# Reading an antibody interface on FlgB

The surface covered here is a helical stretch where nonpolar side chains lie among polar and charged ones. It belongs to the flagellar basal body rod protein FlgB of Mesoaciditoga lauensis, and the binder is an antibody Fv. All structures and binding outcomes below are computed, not measured.

Target sequence: MFQGIDLLQSAMGVSSLTNQVIANNIANADTPNFKASYVAAQVQSNPERVEGQVITDTSTSISNDGNNVDINQQMALLAENTIKYETLTLLTSMSFKRYSDVLTNV

Starting binder: VH: EVQLQQSGTVLARPGTSVKMSCKASGYTSTLYFFHWVKQRPGQGLEWIGSILAGFDVTNYKQKFKGKAKLTAVTSASTAYMEVNSLTNEDSAVYYCTRSGLTMRMDYWGQGTLVTVSA VL: DIQMTQTTSSLSASLGDRVTIGCRASQDIGYVVNWYQQKPDGAVRLLIYYVTLLHSGVPSRFSGSGSGTHFSLTISNLEQEDIGTYFCHQFRNLLWTFGSGTKLEIK

Modelled complex:
């Protein structure tokens, strides 16, 4: 088994969850009393993997209606996470290619 | 904290090669890139290429394919760049920098000055 | 390839001023822009990532804005240590280009 595939796959899963959470924040930028959420990620062992936890920030309000979504910040975080996902996809593809190369060059 | 230490100044003759190093210290990370950036005197920054530590996967700017070669020794946390067939156009400061997967280049080396003269 | 244009190559300002440095992309790149400062001695550091996110340890007088094709770095309350050259950087598709830089001087 290629070591690290669980790490890459779990990281892609957490990145996908992060996209959903950020998209939900953005969709609710005008929703009264809405509080933004984020994903806290931790690397675990046995097997080495990334796990994510959705956390809601209830401590601040940046608008009259109790909403704390900063739309410009959320758009930037979405772009950052999109790049992360694309990079992980590329790395996963390269890991599969390495196995293919070994099998064909025996 | 993470620090990038680059090899020292190189005085080289045209037609030769130079190999420079960039050593990361401070902690080990699972997945990160080393990136190399060129700056000629009085000029801006120009990306050369990137290498993913541990996987020996490289990506180059087209003009540097065949001109620059990136390698890494993961156990030593060290990246290398070799620039071949030196000309006066290669006289520059070469920076290494590091990023995680989101291409945030948060640590930069001090630069390696390469001077090519007859 | 995506070109990054910084039309102002040099800028003089006084201590305490508010300074804005612009950068334009040749096509829509969303939020895929970082800003870097190069000190006169050559040292480079990250200031802003993904247009608006402030890097750890960077003073809050630095801020960024924009999206798509037009981007700005703003320095409020200019200080002597802010002398240097400022570069925008795009990295869409993992193919990188830098703007030509804007040199900031204190008069």
């Amino acid at each position: 088994m290629f070591q690290g595939i669980d790490l890459l796959q779990s990281a892609m899963g957490v990145s996908s969850l992060t996209n959903q959470v950020i998209a939900n924040n953005i969709a609710n930028a005008d929703t009264p009393n809405f509080k933004a959420s984020y994903v806290a990620a931790q690397v675990q062992s046995n097997p080495e993997r990334v796990e994510g936890q959705v956390i809601t920030d209830t401590s601040t309000s940046i608008s009259n209606d109790g909403n704390n979504v900063d739309i410009n910040q959320q758009m930037a975080l979405l772009a950052e996470n999109t790049i992360k996902y694309e990079t992980l996809t590329l790395l996963t593809s390269m890991s599969f290619k390495r196995y293919s190369d070994v099998l064909t060059n025996v | 904290e993470v620090q990038l230490q680059q090899s020292g100044t190189v005085l080289a003759r045209p037609g030769t090669s130079v190999k420079m190093s960039c050593k990361a210290s401070g902690y080990t990370s699972t997945l990160y890139f080393f990136h190399w950036v060129k700056q000629r005197p009085g000029q801006g920054l120009e990306w050369i290429g990137s290498i993913l530590a541990g996987f020996d996967v490289t990506n180059y700017k087209q003009k540097f394919k065949g001109k620059a070669k990136l390698t890494a020794v993961t156990s030593a946390s060290t990246a290398y760049m070799e620039v071949n067939s030196l000309t006066n156009e290669d006289s520059a400061v070469y920076y290494c920098t590091r990023s995680g997967l989101t291409m945030r280049m948060d640590y930069w080396g001090q630069g390696t000055l390469v001077t090519v003269s007859a | 390839d995506i070109q990054m244009t910084q039309t102002t190559s040099s800028l003089s300002a006084s201590l305490g001023d508010r300074v804005t440095i612009g950068c334009r992309a040749s096509q829509d790149i969303g939020y895929v822009v970082n800003w870097y400062q190069q000190k006169p001695d050559g040292a480079v550091r990250l200031l802003i990532y993904y247009v608006t996110l402030l890097h750890s340890g960077v003073p809050s007088r630095f801020s960024g804005s924009g999206s798509g094709t037009h981007f700005s770095l703003t320095i409020s309350n200019l200080e002597q240590e802010d002398i240097g050259t400022y570069f925008c950087h795009q990295f869409r598709n993992l193919l990188w280009t830098f703007g030509s830089g804007t040199k900031l001087e204190i008069k």

Numbering runs sequentially along each chain rather than by an antibody scheme. Binder residues are marked heavy or light, and all others are the target's. Each mutant is built on and compared with the reference, the best design so far.

## The heavy loops along the helix

Q: Heavy D56, in CDR-H2, only grazes target R98. What follows from D to A at position 56?

A: The mutant ranks level with the reference and is set aside. Alanine makes no steady contact, and the acid was probably contributing little.

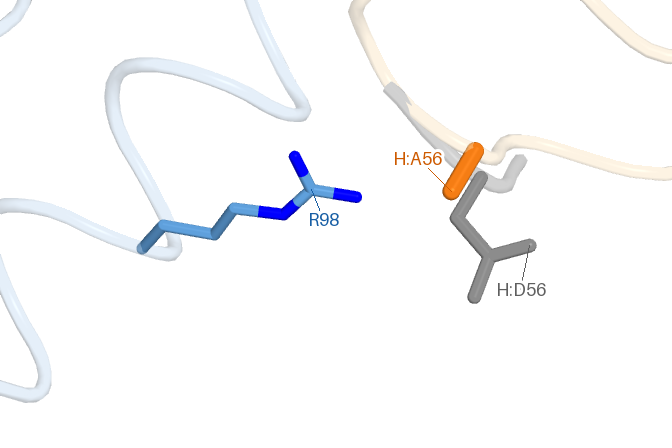
Heavy D to A at position 56 beside target R98, with the old side chain gray, the new one orange and the target's residues blue. Dashes in these pictures mark polar contacts in a single prediction; the discussion ignores those that don't recur across predictions.

Q: Heavy L52 (CDR-H2) rests on target L91, and light L53 (CDR-L2) on A76 and L77. What if both go from L to I?

A: The ranking hardly moves, so neither is kept. Heavy I52 holds L91, while light I53 reaches only A76. Gains elsewhere, including a salt bridge from heavy R104 to E80, may offset losses such as heavy L101's packing against T87.

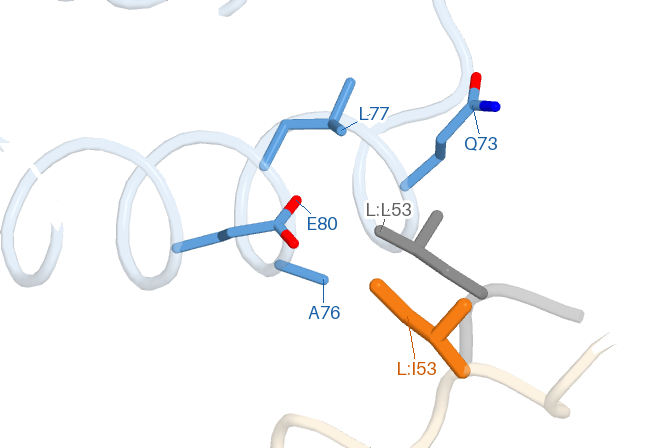
Light L to I at position 53, with target Q73, A76, L77 and E80.

Q: Heavy L101, in CDR-H3, nestles against target K84, T87 and L88, with a backbone hydrogen bond to T87. How does L to N at position 101 fare?

A: It scores far below the reference, and no reliable bound arrangement emerges. Short, polar asparagine probably cannot replace leucine's nonpolar packing.

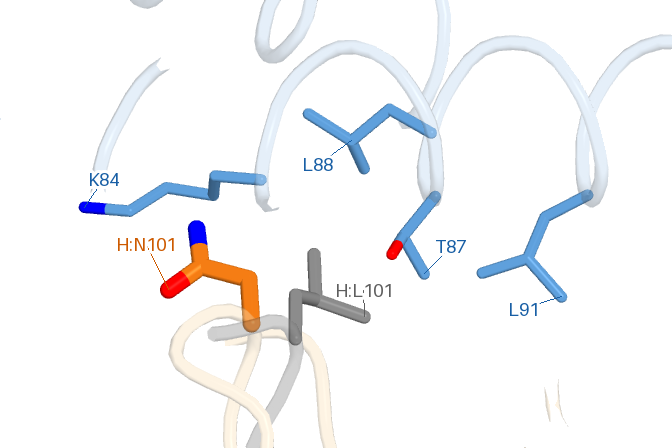
Heavy L to N at position 101, with target K84, T87, L88 and L91.

Q: Back at heavy L52, which lies against target L91, what does L to K do?

A: It is predicted to strengthen binding and becomes the reference. Lysine still meets L91, presumably through its hydrocarbon stem. Heavy F33 adds a contact with L91, and heavy L31 and heavy F55 reach target L7 and L8, so the gain may come from neighboring residues settling differently.

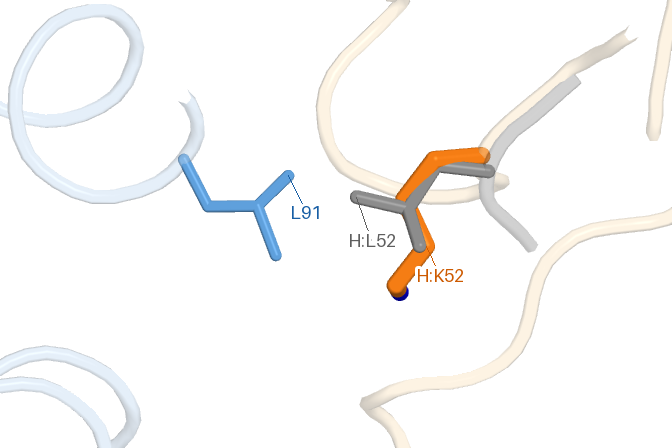
Heavy L to K at position 52, with target L91.

## The light-chain edge and CDR-H1

Q: Light Y31 (CDR-L1) covers target M75 and A76, and light L53 covers A76 and L77. What comes of Y to S at position 31 with L to W at position 53?

A: The pair ranks worse. Serine has no steady contact, tryptophan reaches only A76, and light Y49 and light Y50 lose E80 and A79 respectively. New heavy-chain contacts apparently cannot repay the thinner packing, though either substitution could be responsible.

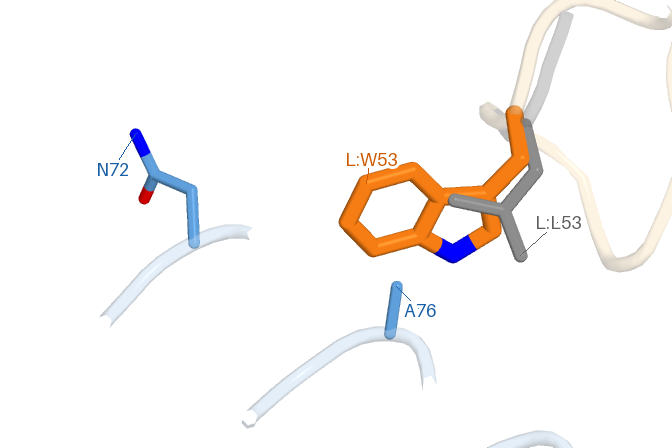
Light L to W at position 53, with target N72 and A76 and the old binder laid onto the new pose.

Q: Light Y50 (CDR-L2) spans target A79, E80 and I83, next to light L53 on A76 and L77. Suppose Y to Q at position 50 accompanies L to I at position 53?

A: Binding is predicted to weaken. Glutamine keeps only E80, and isoleucine loses steady contact. Other light residues pick up A79 and I83, but probably cannot match the broad cover of ring and leucine together.

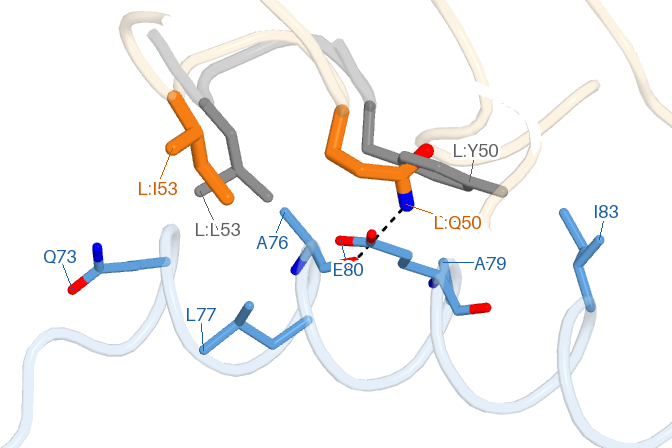
Light Y to Q at position 50 and L to I at position 53, with target A76, L77, A79, E80 and I83.

Q: Heavy F33 (CDR-H1) presses on target T87 and L91, and light Y31 on M75 and A76. What about F to I at heavy position 33 plus Y to R at light position 31?

A: This mutant ranks far worse, with no dependable pose. Removing rings from two separate patches may cost too much packing, but their shares cannot be separated.

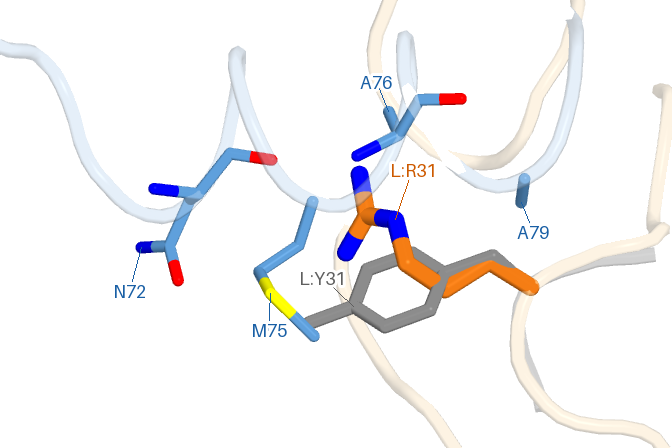
Light Y to R at position 31, laid onto the earlier design's pose, with target N72, M75, A76 and A79.

Q: Heavy T30 (CDR-H1) brushes target L7, while light L53 lies on A76 and L77. How do T to V at position 30 and L to I at position 53 combine?

A: They score below the reference, which stays. Valine packs against L7, but isoleucine misses L77 and heavy F55 leaves L91. Those losses may outweigh the gain, although the same light substitution earlier appeared in a neutral pair.

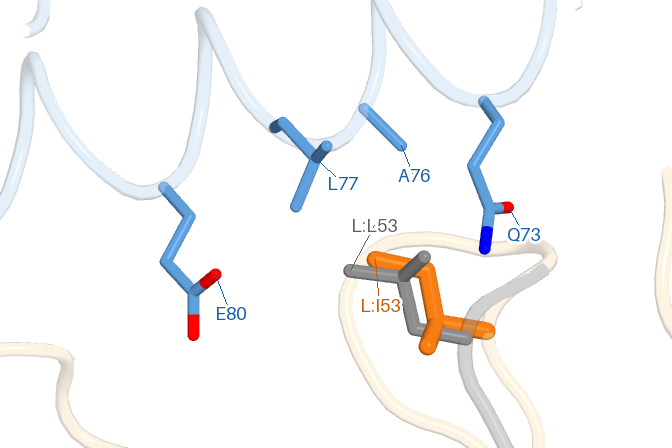
Light L to I at position 53, with target Q73, A76, L77 and E80.

## Around CDR-H3 and CDR-L3

Q: Heavy R104 (CDR-H3) just reaches target E80, and light F91 (CDR-L3) has no steady target contact. What happens with R to K at position 104 and F to N at position 91?

A: The mutant ranks better, and both substitutions carry forward. Lysine forms a salt bridge with E80, asparagine grazes I83, and light V32 packs against I83. Charge pairing is a plausible cause, but so is the room freed by removing the ring.

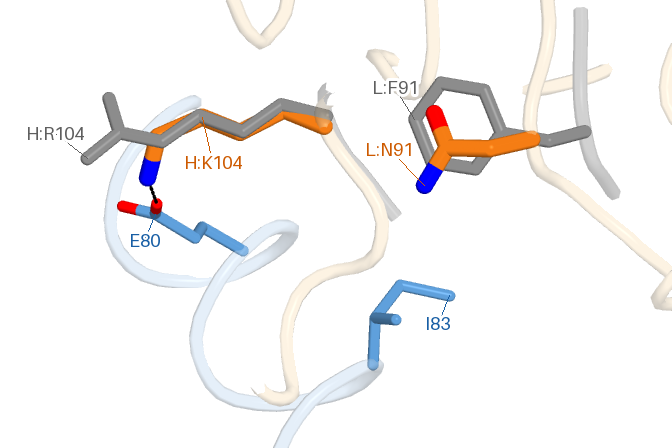
Heavy R to K at position 104 and light F to N at position 91, with target E80 and I83.

Q: Light Y31 sits on target M75 and A76, and light L94 (CDR-L3) skims L90. Does Y to F at position 31 with L to Y at position 94 matter?

A: Predicted binding is essentially unchanged, and neither is adopted. Phenylalanine keeps both contacts, suggesting that the ring matters more than its hydroxyl. Light Y94 hydrogen-bonds to T87, including its backbone, without evident net benefit.

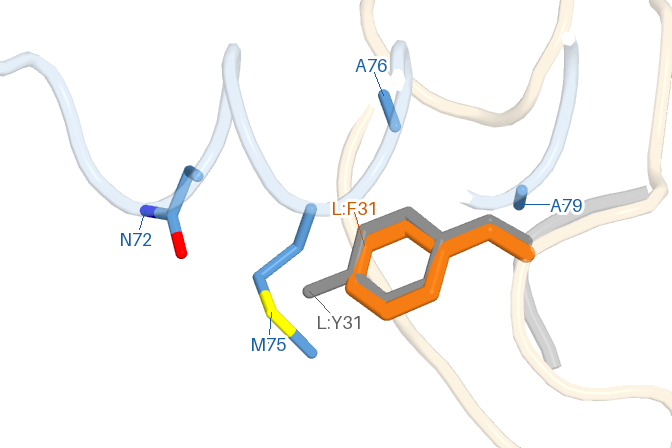
Light Y to F at position 31, with target N72, M75, A76 and A79.

Q: Heavy L101 still contacts target K84, T87 and L88. What does L to Q at position 101 bring?

A: It is predicted to weaken binding greatly. Glutamine reaches K84 and L88 but loses both the packing and the backbone hydrogen bond with T87. Two amides of different lengths fare badly here, which suggests that the site needs a nonpolar side chain.

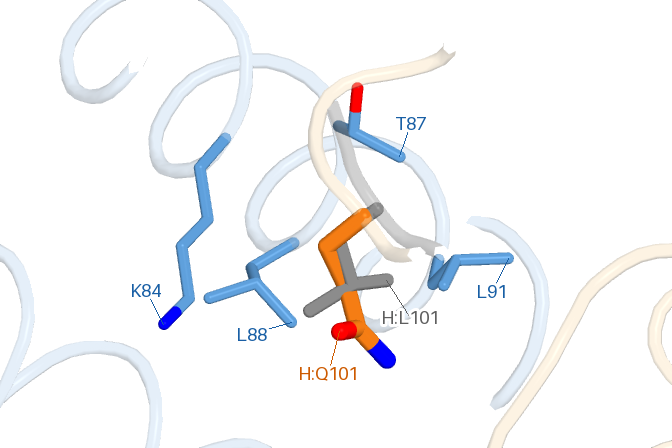
Heavy L to Q at position 101, with target K84, T87, L88 and L91.

## CDR-H2 and the residues facing I83

Q: Heavy T58, in CDR-H2, has no steady hold on the target. What is the effect of T to Y at position 58?

A: It scores above the reference and replaces it. Tyrosine lies across target L90 and M94, while heavy V57 gives up its packing on M94. Heavy G54 gains a backbone hydrogen bond with R98, light R92 a salt bridge with E86, and light L94 packing on L90. The large ring likely covers nonpolar surface beyond threonine's reach.

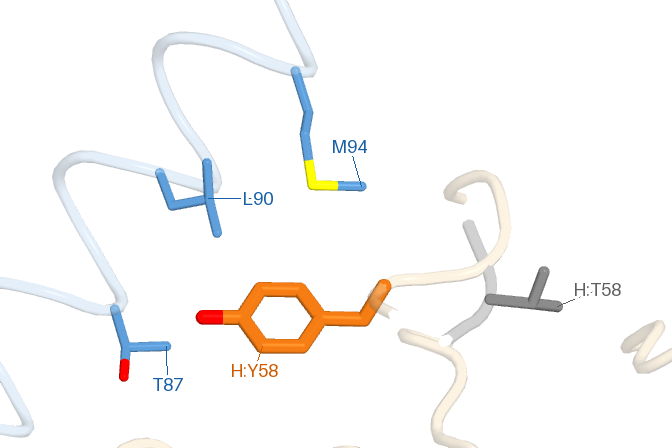
Heavy T to Y at position 58, with target T87, L90 and M94.

Q: Light V32, in CDR-L1, leans on target I83. What does V to I at position 32 change?

A: The two designs rank alike, so valine stays. Isoleucine meets the same I83, and its extra carbon seems to add nothing.

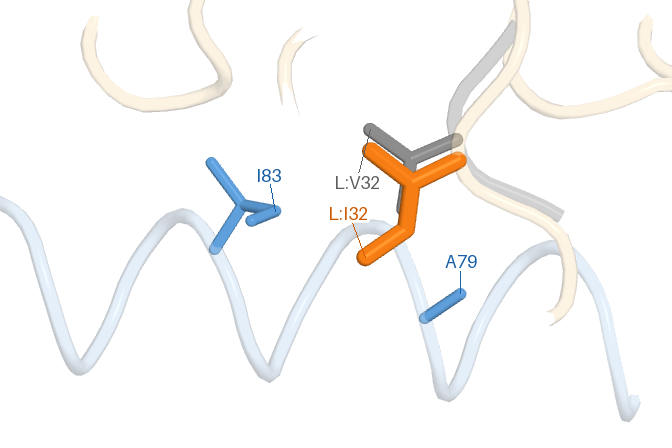
Light V to I at position 32, with target A79 and I83.

Q: Light N91 makes only glancing contact with target I83. Where does N to V at position 91 lead?

A: To a mutant that ranks worse. Valine still only grazes I83, but heavy Y58 loses L90 and M94, and heavy F55 loses M94 as heavy V57 regains it. Local contacts do not explain this, though a branched side chain might shift how the two chains sit.

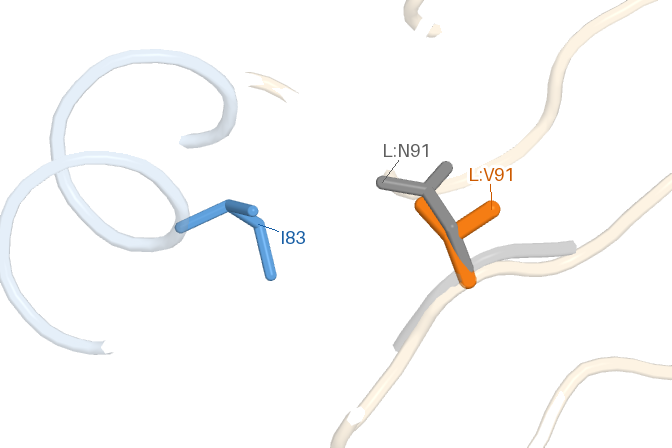
Light N to V at position 91, with target I83.

Q: Heavy V57 (CDR-H2) now just brushes target M94, and light V32 rests on I83. What results from V to A at position 57 with V to I at position 32?

A: They score on a par with the reference and are dropped. Alanine has no steady contact, isoleucine keeps I83, and a few contacts are traded elsewhere. Since the light substitution is neutral alone, heavy V57 probably contributes little.

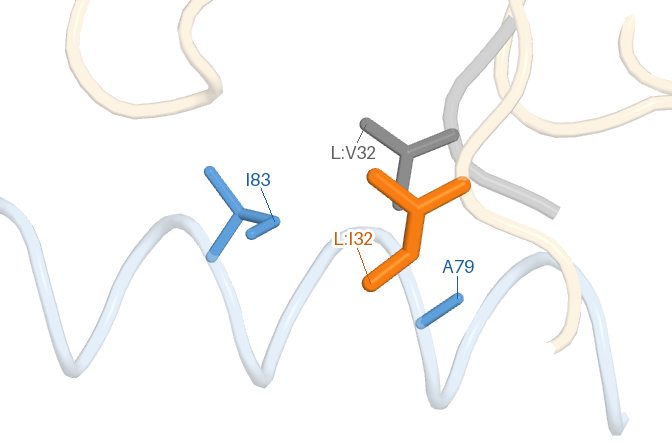
Light V to I at position 32, with target A79 and I83.

## What the FlgB surface asks for

The best design carries heavy L to K at position 52, T to Y at position 58 and R to K at position 104, plus light F to N at position 91. It ranks far better than the start, and its interface is predicted with confidence.

Final binder: VH: EVQLQQSGTVLARPGTSVKMSCKASGYTSTLYFFHWVKQRPGQGLEWIGSIKAGFDVYNYKQKFKGKAKLTAVTSASTAYMEVNSLTNEDSAVYYCTRSGLTMKMDYWGQGTLVTVSA VL: DIQMTQTTSSLSASLGDRVTIGCRASQDIGYVVNWYQQKPDGAVRLLIYYVTLLHSGVPSRFSGSGSGTHFSLTISNLEQEDIGTYFCHQNRNLLWTFGSGTKLEIK

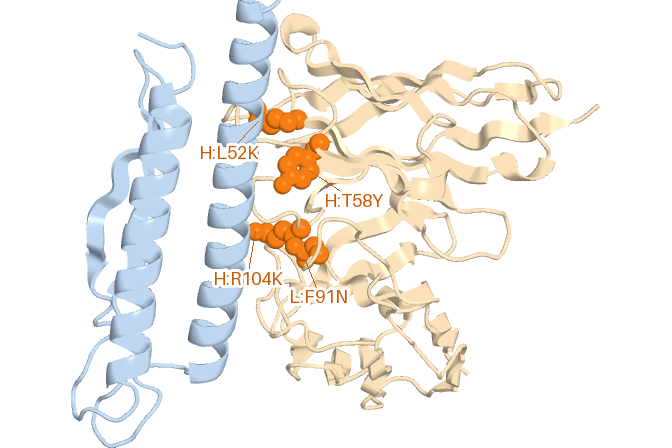
The whole final complex, with the target pale blue, the binder pale orange and side chains that differ from the start as orange spheres.

The predictions most clearly favor a nonpolar side chain, here leucine, at heavy position 101 against target K84, T87 and L88. Further along, they favor aromatic cover of T87, L90, L91 and M94 by heavy F33, heavy F55 and heavy Y58, with lysine at heavy position 52 beside L91.

Near the site's other end, they favor rings at light positions 31 and 50 and leucine at light position 53 over target M75 to I83, although this evidence comes from paired substitutions. Valine or isoleucine serves at light position 32. The target's acids find positive partners, heavy K104 for E80 and light R92 for E86.

The changes they disfavor are amides at heavy position 101, valine in place of light N91, and combinations that strip rings from the nonpolar patches.